# Designing a minibinder against a Ty1/copia-type protein

The site posed a problem of mixed chemistry: its helices presented methionines, leucines and aromatic rings among serines and charged side chains, so a binder had to cover nonpolar surface while accommodating groups that prefer water. The target was a reverse transcriptase Ty1/copia-type domain-containing protein from Mesangiospermae, and the binder was a helical minibinder of 83 residues.

Target sequence: MDTCKEASTPMGTSCYLDKDESGKGVNETMFRGMIGSLLYLTASRPDIMQSVCVCARYQANPKESHLTAVKRILKYLKGTSSFGL

Starting binder: MPSRFDREFLRRIVLRLMARLVALAEQSVEDDKELPEEMLEKMEEFVREAQKSDTATAVEIFIEFMELFMEFFEEFDDRRKNQ

Co-folded model of the target and the binder:
Amino acid sequence: MDTCKEASTPMGTSCYLDKDESGKGVNETMFRGMIGSLLYLTASRPDIMQSVCVCARYQANPKESHLTAVKRILKYLKGTSSFGL
Amino acid sequence: MPSRFDREFLRRIVLRLMARLVALAEQSVEDDKELPEEMLEKMEEFVREAQKSDTATAVEIFIEFMELFMEFFEEFDDRRKNQ
């Protein structure tokens, strides 16, 4: 299992995301749209790169737990919007 | 600053991504008329505001836009569950 250290993001627990096979699925197309957008944003906000990449692992079969993780990235970005520019 | 093309291209990319997500939301509303057009109108307003803004402000608007898109996304999934 991945034991990465994420001290630089609010998703310090993103290493604990898994496939969530019993979890409720969410719309793949919209989830992929969100992940694709966040991946481009990492060019100006490298601090979210690892968190976004972890969520991106689940684009093929995204679950509500993965959507919740994306929400946390967005809240982090909102609270730190002046840092990356 | 040296050729920091990513600042201008980041702005263009952010605007293109917002437009793409609005188009996705528009298609969902056309397919299911019970979805809230008010949220779509708000998304379109975010696009117009970002178009008038410098890169730093457009990125901030994009982050807020993504939160609104997430709310729309959740509403879309809720309606599918009830049908």

All structures and effects on binding described here were computed, and none was measured. Each round mutated the running best, and mutations were carried forward only where stated.

## Round 1: V22N

Binder V22, in helix 1, had no steady contact with the target. Predicted affinity was lower with asparagine there. The variant could not be placed reliably, so contacts offered no explanation, though asparagine's poor fit in helices may have contributed.

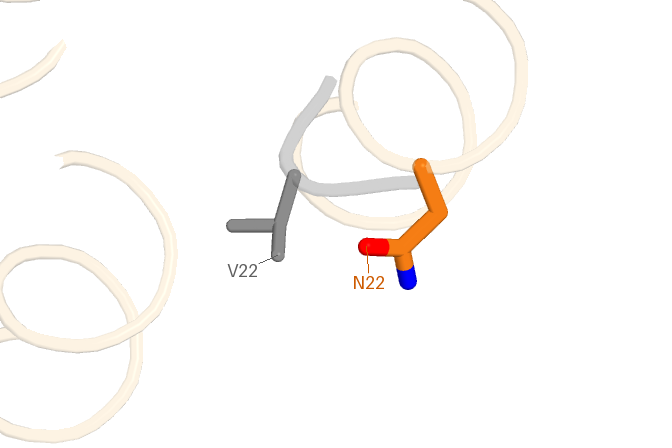
V22N overlaid on the earlier pose, with the old side chain gray and the new one orange; target residues, blue in other close-ups, are too distant to appear. Here and below, any dashes link polar atoms that lie close in one sampled model; only those that persist from model to model count as bonds in the text.

## Round 2: S28L, M66R and E67K

Binder S28 in helix 1 grazed target M30. In helix 3, M66 lay against target M34, S37 and L74, while E67 touched target L74 and formed a salt bridge with K78. The triple mutant was expected to be a much weaker binder. No trustworthy pose emerged. Burying arginine and placing lysine near target K78 were both plausible costs, but neither was tested alone.

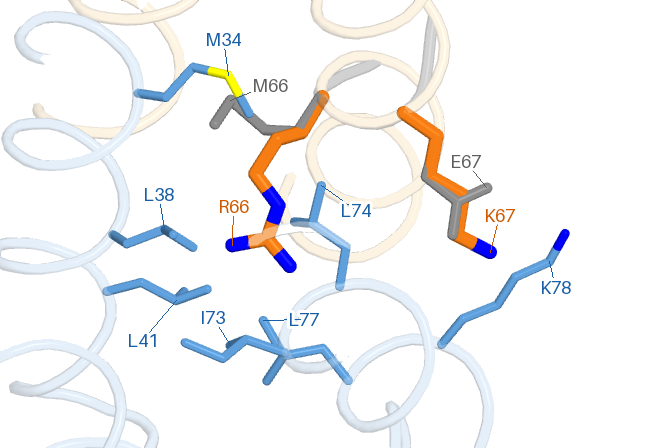
M66R and E67K overlaid on the earlier pose, near target M34, L74 and K78.

## Round 3: F62Y

The ring of binder F62, in helix 3, rested on target S37. Adding a hydroxyl left predicted affinity about the same. Y62 hydrogen-bonded to both the side chain and backbone of that serine, perhaps just repaying the cost of taking these polar groups out of water.

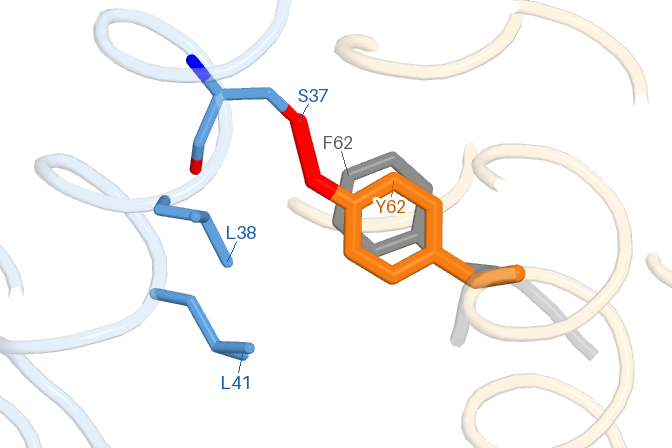
F62Y beside target S37, L38 and L41.

## Round 4: M70G

Binder M70 reached from helix 3 to target M34, L67, V70 and K71. Glycine was predicted to destabilize the complex severely. The binding position became uncertain, probably because the mutation both emptied a nonpolar patch and loosened the helix.

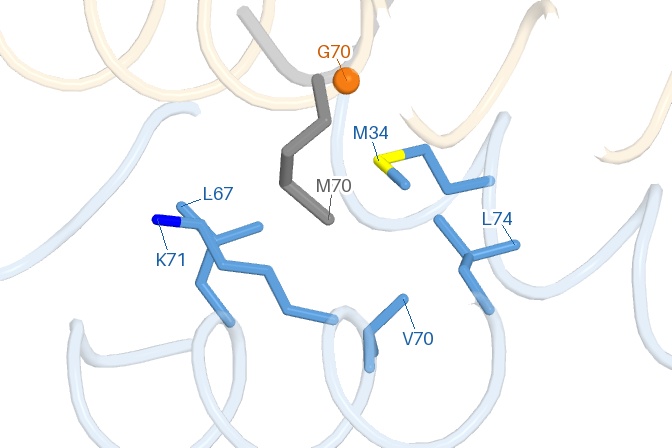
M70G overlaid on the earlier pose, among target M34, L67, V70, K71 and L74.

## Round 5: E74D

In helix 3, binder E74 formed a salt bridge with target K71. Shortening it to aspartate made little difference to predicted affinity. D74 lost the bridge and only brushed target L67, suggesting that this ion pair contributed little.

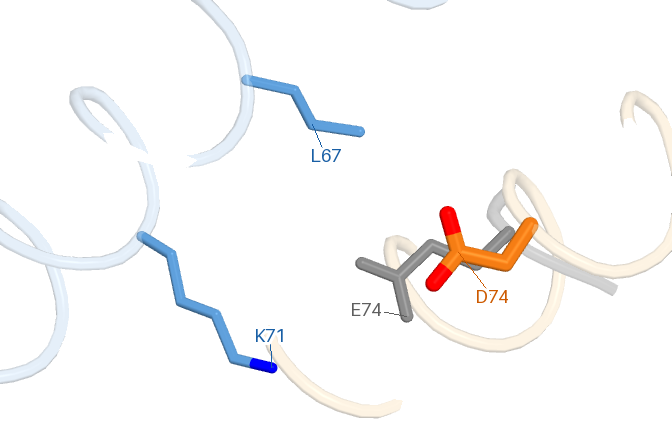
E74D with target L67 and K71.

## Round 6: L17Y, E64L and E67D

Binder L17 in helix 1 contacted target S37 and Y40. The binder's E64 and E67 both paired with target K78, and E67 also touched target L74. Together the mutations lowered predicted affinity. With no dependable pose, crowding by the tyrosine could not be distinguished from lost charge pairing.

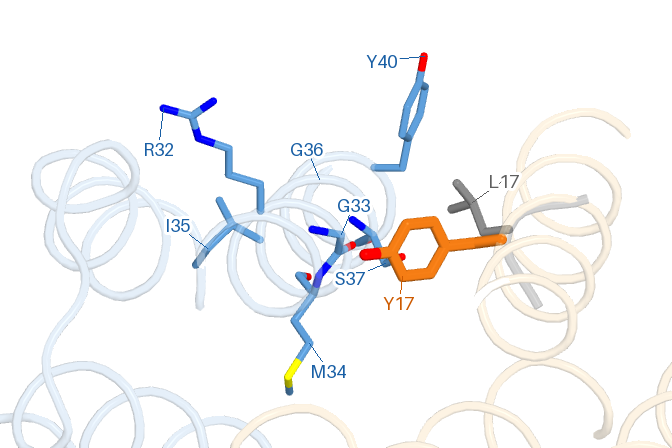
L17Y overlaid on the earlier pose, near target G33, G36, S37 and Y40.

## Round 7: F73H

Binder F73, in helix 3, nestled among target V26, N27, M30, F31, M34 and L67. The histidine variant was expected to be a weaker binder. Its placement was unresolved, but a smaller, more polar ring likely suited these mostly hydrophobic surroundings less well.

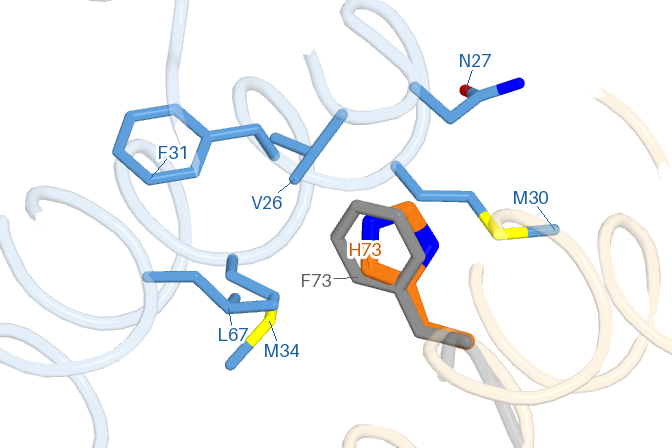
F73H overlaid on the earlier pose, among target V26, N27, M30, F31, M34 and L67.

## Round 8: E60Q

Binder E60 sat in helix 3 against target S81. With glutamine, predicted affinity was much higher, and the variant became the running best. Q60 hydrogen-bonded to that serine, while binder E67 gained packing against target K78 and binder M70 against target L74. An amide can donate as well as accept hydrogen bonds and is cheaper to desolvate than a carboxylate, which may explain the gain.

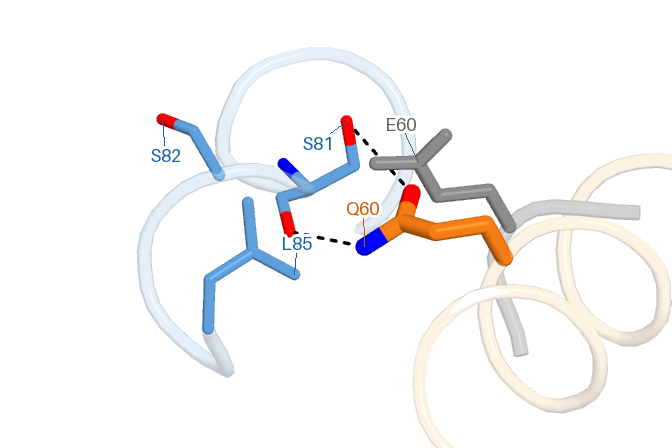
E60Q beside target S81, S82 and L85.

## Round 9: M70G

In the design carrying Q60, binder M70 touched target M34, L67, V70, K71 and L74. The modelled interface deteriorated sharply on replacing it with glycine. As in round 4, no reliable pose was found, so Q60 apparently could not make up for the missing side chain.

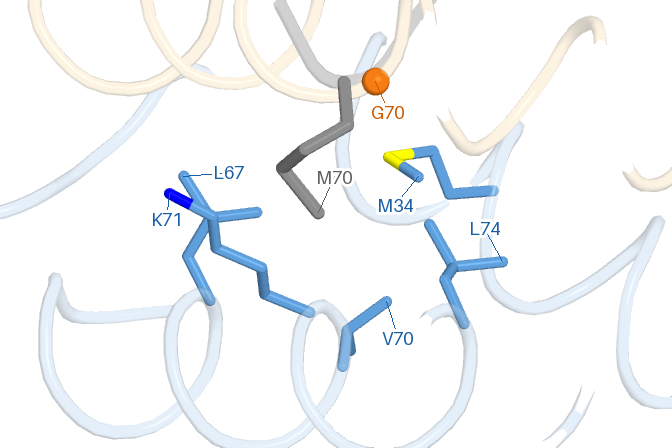
M70G overlaid on the earlier pose, facing target M34, L67, V70, K71 and L74.

## Round 10: V59R

Binder V59, in helix 3, made only glancing contact with target L41 and S44. Arginine was predicted to destabilize the complex. R59 leaned on target L41, but the binder moved, separating its M70 from target L67 and V70 and its F72 from target M30. Making room for the long side chain seemingly cost packing elsewhere.

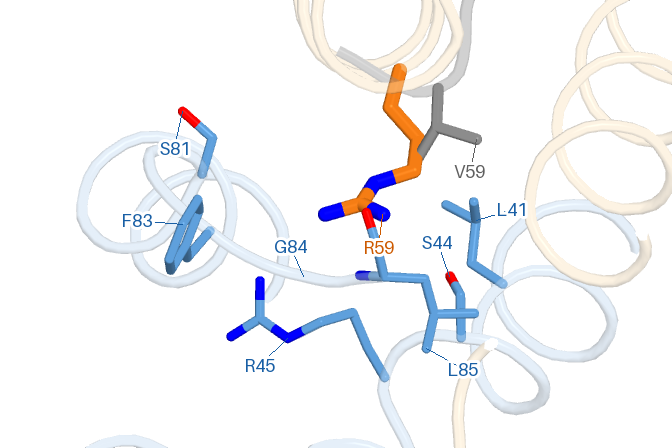
V59R near target L41, S44, R45 and L85.

## Round 11: F73M

The binder's F73 ring still met target V26, N27, M30, F31, M34 and L67. Methionine gave lower predicted affinity. It reached all of those residues except N27, suggesting that a flexible hydrophobic chain filled the space less well than a broad, rigid ring.

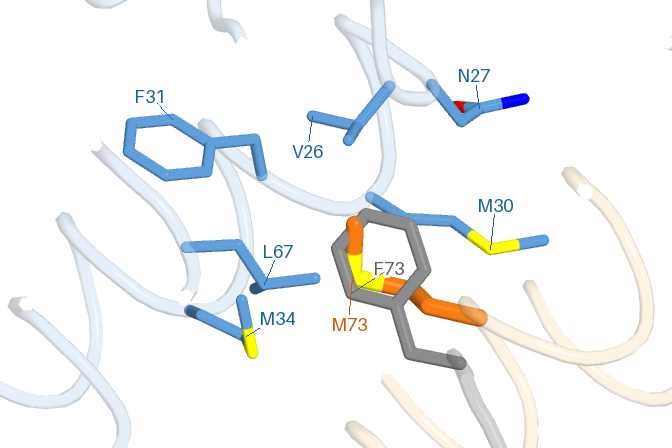
F73M among target V26, N27, M30, F31, M34 and L67.

## Round 12: L17H, E64M and E74R

Binder L17 lay on target S37 and Y40, binder E64 had no steady partner at this stage, and binder E74 paired with target K71. The modelled interface deteriorated with this combination.

H17 retained both neighbours and hydrogen-bonded to target S37, while M64 stayed unengaged. R74 formed a salt bridge with target E64 but approached the positive charges of target K24 and K71. The pose shifted, pulling binder F62 and M66 off target S37. The new polar contacts apparently did not offset the repulsion and lost packing.

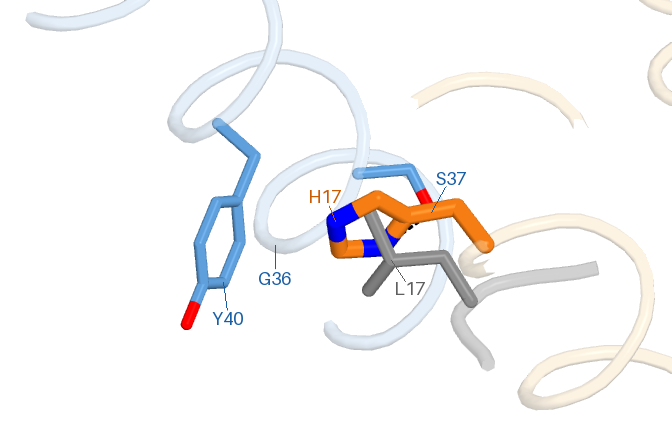
L17H with target G36, S37 and Y40.

## Round 13: L21I, E67Y and E74D

Binder L21 in helix 1 covered target G33, while binder E67 and E74 paired with target K78 and K71, respectively. Predicted affinity fell steeply. I21 only skimmed target S37, Y67 met target L74 and hydrogen-bonded to the K75 backbone, and D74 had no steady partner. The binder shifted, and its I13 left target Y40. Since E74D alone had been neutral earlier, the other mutations were likelier causes, though neither was isolated.

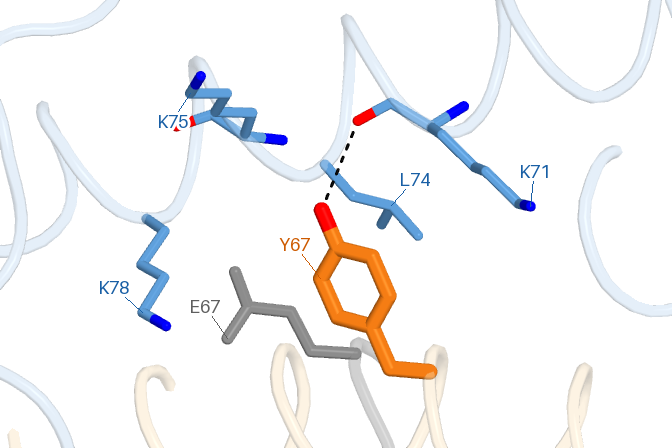
E67Y beside target K71, L74, K75 and K78.

## Round 14: F69V

Binder F69, in helix 3, lay across target M30 and M34. The valine variant was expected to be a far weaker binder. V69 scarcely reached target M30, and in the altered pose binder F72 lost target M30 and binder F73 lost target V26. Valine was probably too short to replace an aromatic ring against these methionines.

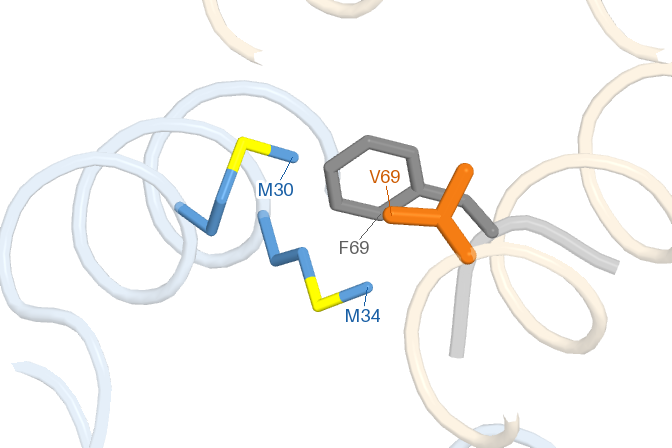
F69V facing target M30 and M34.

## Round 15: M66L

Binder M66 contacted target M34, S37, L38 and L74. Leucine was predicted to stabilize the complex and joined Q60 in the running best. L66 kept these partners except L38, and binder M70 lost target M34, so contacts did not explain the gain. Leucine may have offered similar hydrophobic bulk with less flexibility to surrender on binding.

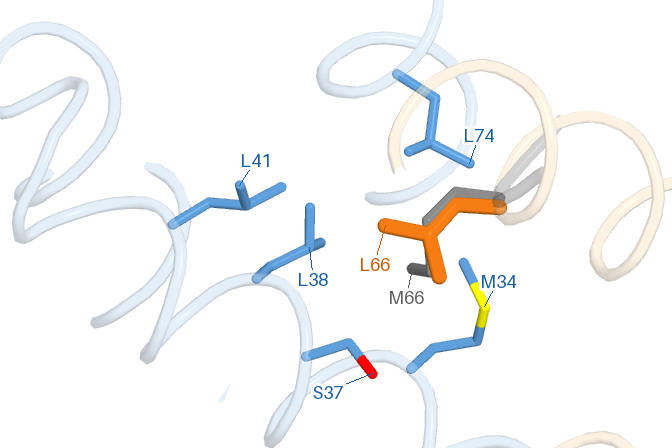
M66L among target M34, S37, L38, L41 and L74.

## Round 16: I63S

In helix 3, binder I63 pressed against target L77. Serine lowered predicted affinity greatly. S63 touched target K78 instead, and the binder moved, its L21 and L24 leaving target G33 and T29. The isoleucine's nonpolar bulk had likely helped hold the binder in register.

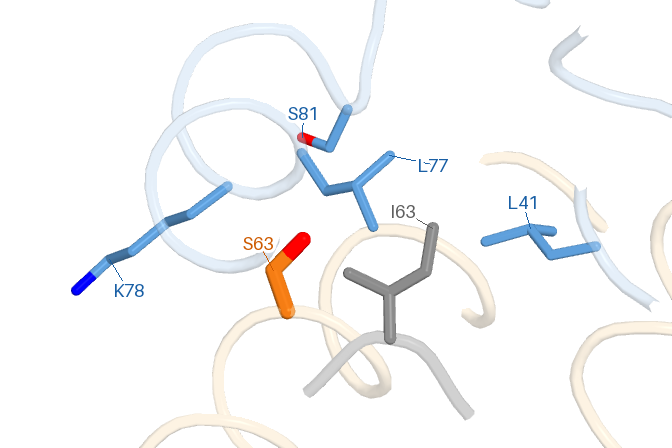
I63S with target L41, L77, K78 and S81.

## Round 17: F62L, E67L and F76Y

Along helix 3, binder F62 touched target S37 and L41, binder E67 paired with target K78, and binder F76 rested on target N27 and M30. The modelled interface improved, and all three mutations entered the running best.

L62 settled against target Y40 and L41. Binder L67 gave up the salt bridge and lay against target L74 and K78, whose long hydrocarbon stem can suit a leucine. Y76 kept the old ring's contacts and added a hydrogen bond to target N27. Better packing and this bond may both have helped, but their shares were unknown.

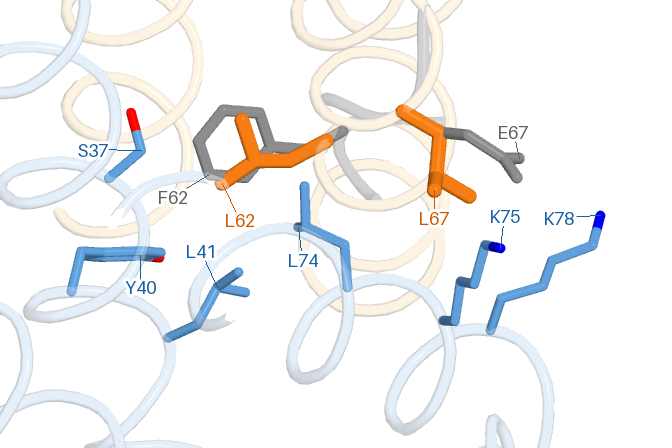
E67L and F62L near target Y40, L41, L74 and K78.

## Round 18: F73M

In the updated running best, binder F73 remained surrounded by target V26, N27, M30, F31, M34 and L67. Methionine was predicted to destabilize this complex. M73 missed both V26 and N27 on the target, reinforcing the inference that the phenyl ring's shape mattered.

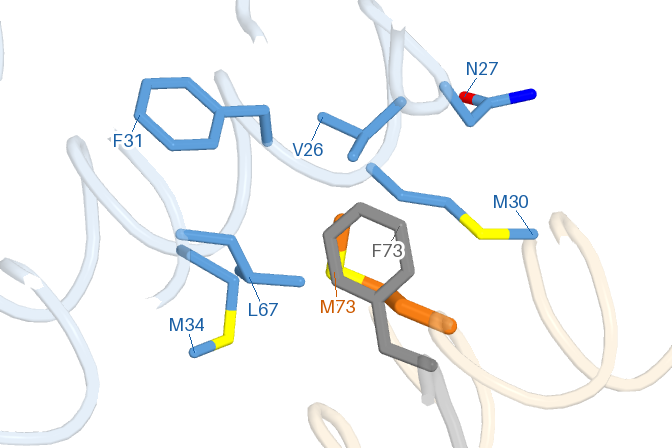
F73M with target V26, N27, M30, F31, M34 and L67.

## Round 19: M18H

Binder M18, in helix 1, made no consistent target contact. Predicted affinity was far lower with histidine. H18 made no steady contact either, yet binder L10 and V14 lost their contacts with target Y40, and binder L17 left target S37. The effect was presumably indirect, perhaps through disturbed packing within the binder.

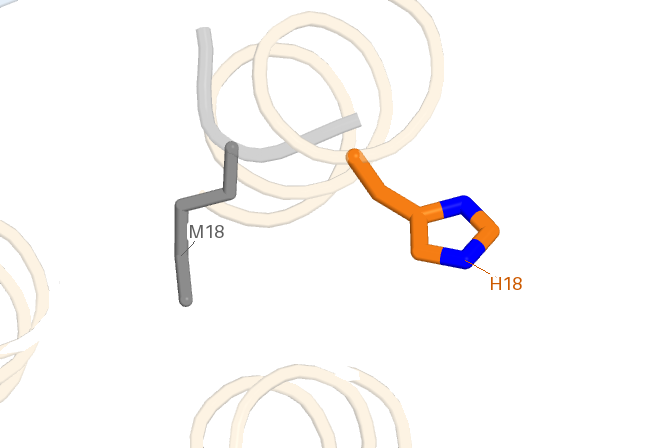
M18H with the old binder overlaid on the new pose and no target residue near enough to draw.

## The overall best design

The best design came from round 17 and carried E60Q, F62L, M66L, E67L and F76Y. It was expected to be a much stronger binder than the starting design, and its interface was modelled with confidence.

Final sequence: MPSRFDREFLRRIVLRLMARLVALAEQSVEDDKELPEEMLEKMEEFVREAQKSDTATAVQILIEFLLLFMEFFEEYDDRRKNQ

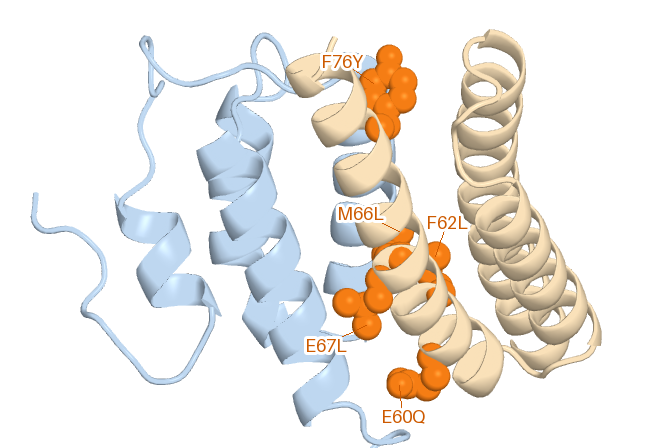
The whole final complex, with the target pale blue, the binder pale orange and side chains that differ from the start as orange spheres.

## What the predictions favored

The predictions favored a hydrophobic face on binder helix 3: phenylalanine at 69 and 73 against target M30 and M34, methionine at 70 against target L67 and V70, isoleucine at 63 against target L77, and leucine at 66 against target S37 and L74. At binder position 60, they strongly preferred a neutral amide to an acid beside target S81. Leucines at 62 and 67 and tyrosine at 76 were favored as a set. In helix 1, aliphatic side chains covered target T29, G33, S37 and Y40.

The predictions argued against shrinking binder positions 63, 69 or 70, replacing F73 with histidine or methionine, and putting arginine at 59. The polar replacements tried at binder 18 and 22 were also costly, although neither original residue steadily touched the target. The salt bridges from binder 67 and 74 appeared dispensable, and an added hydrogen bond did not guarantee higher predicted affinity.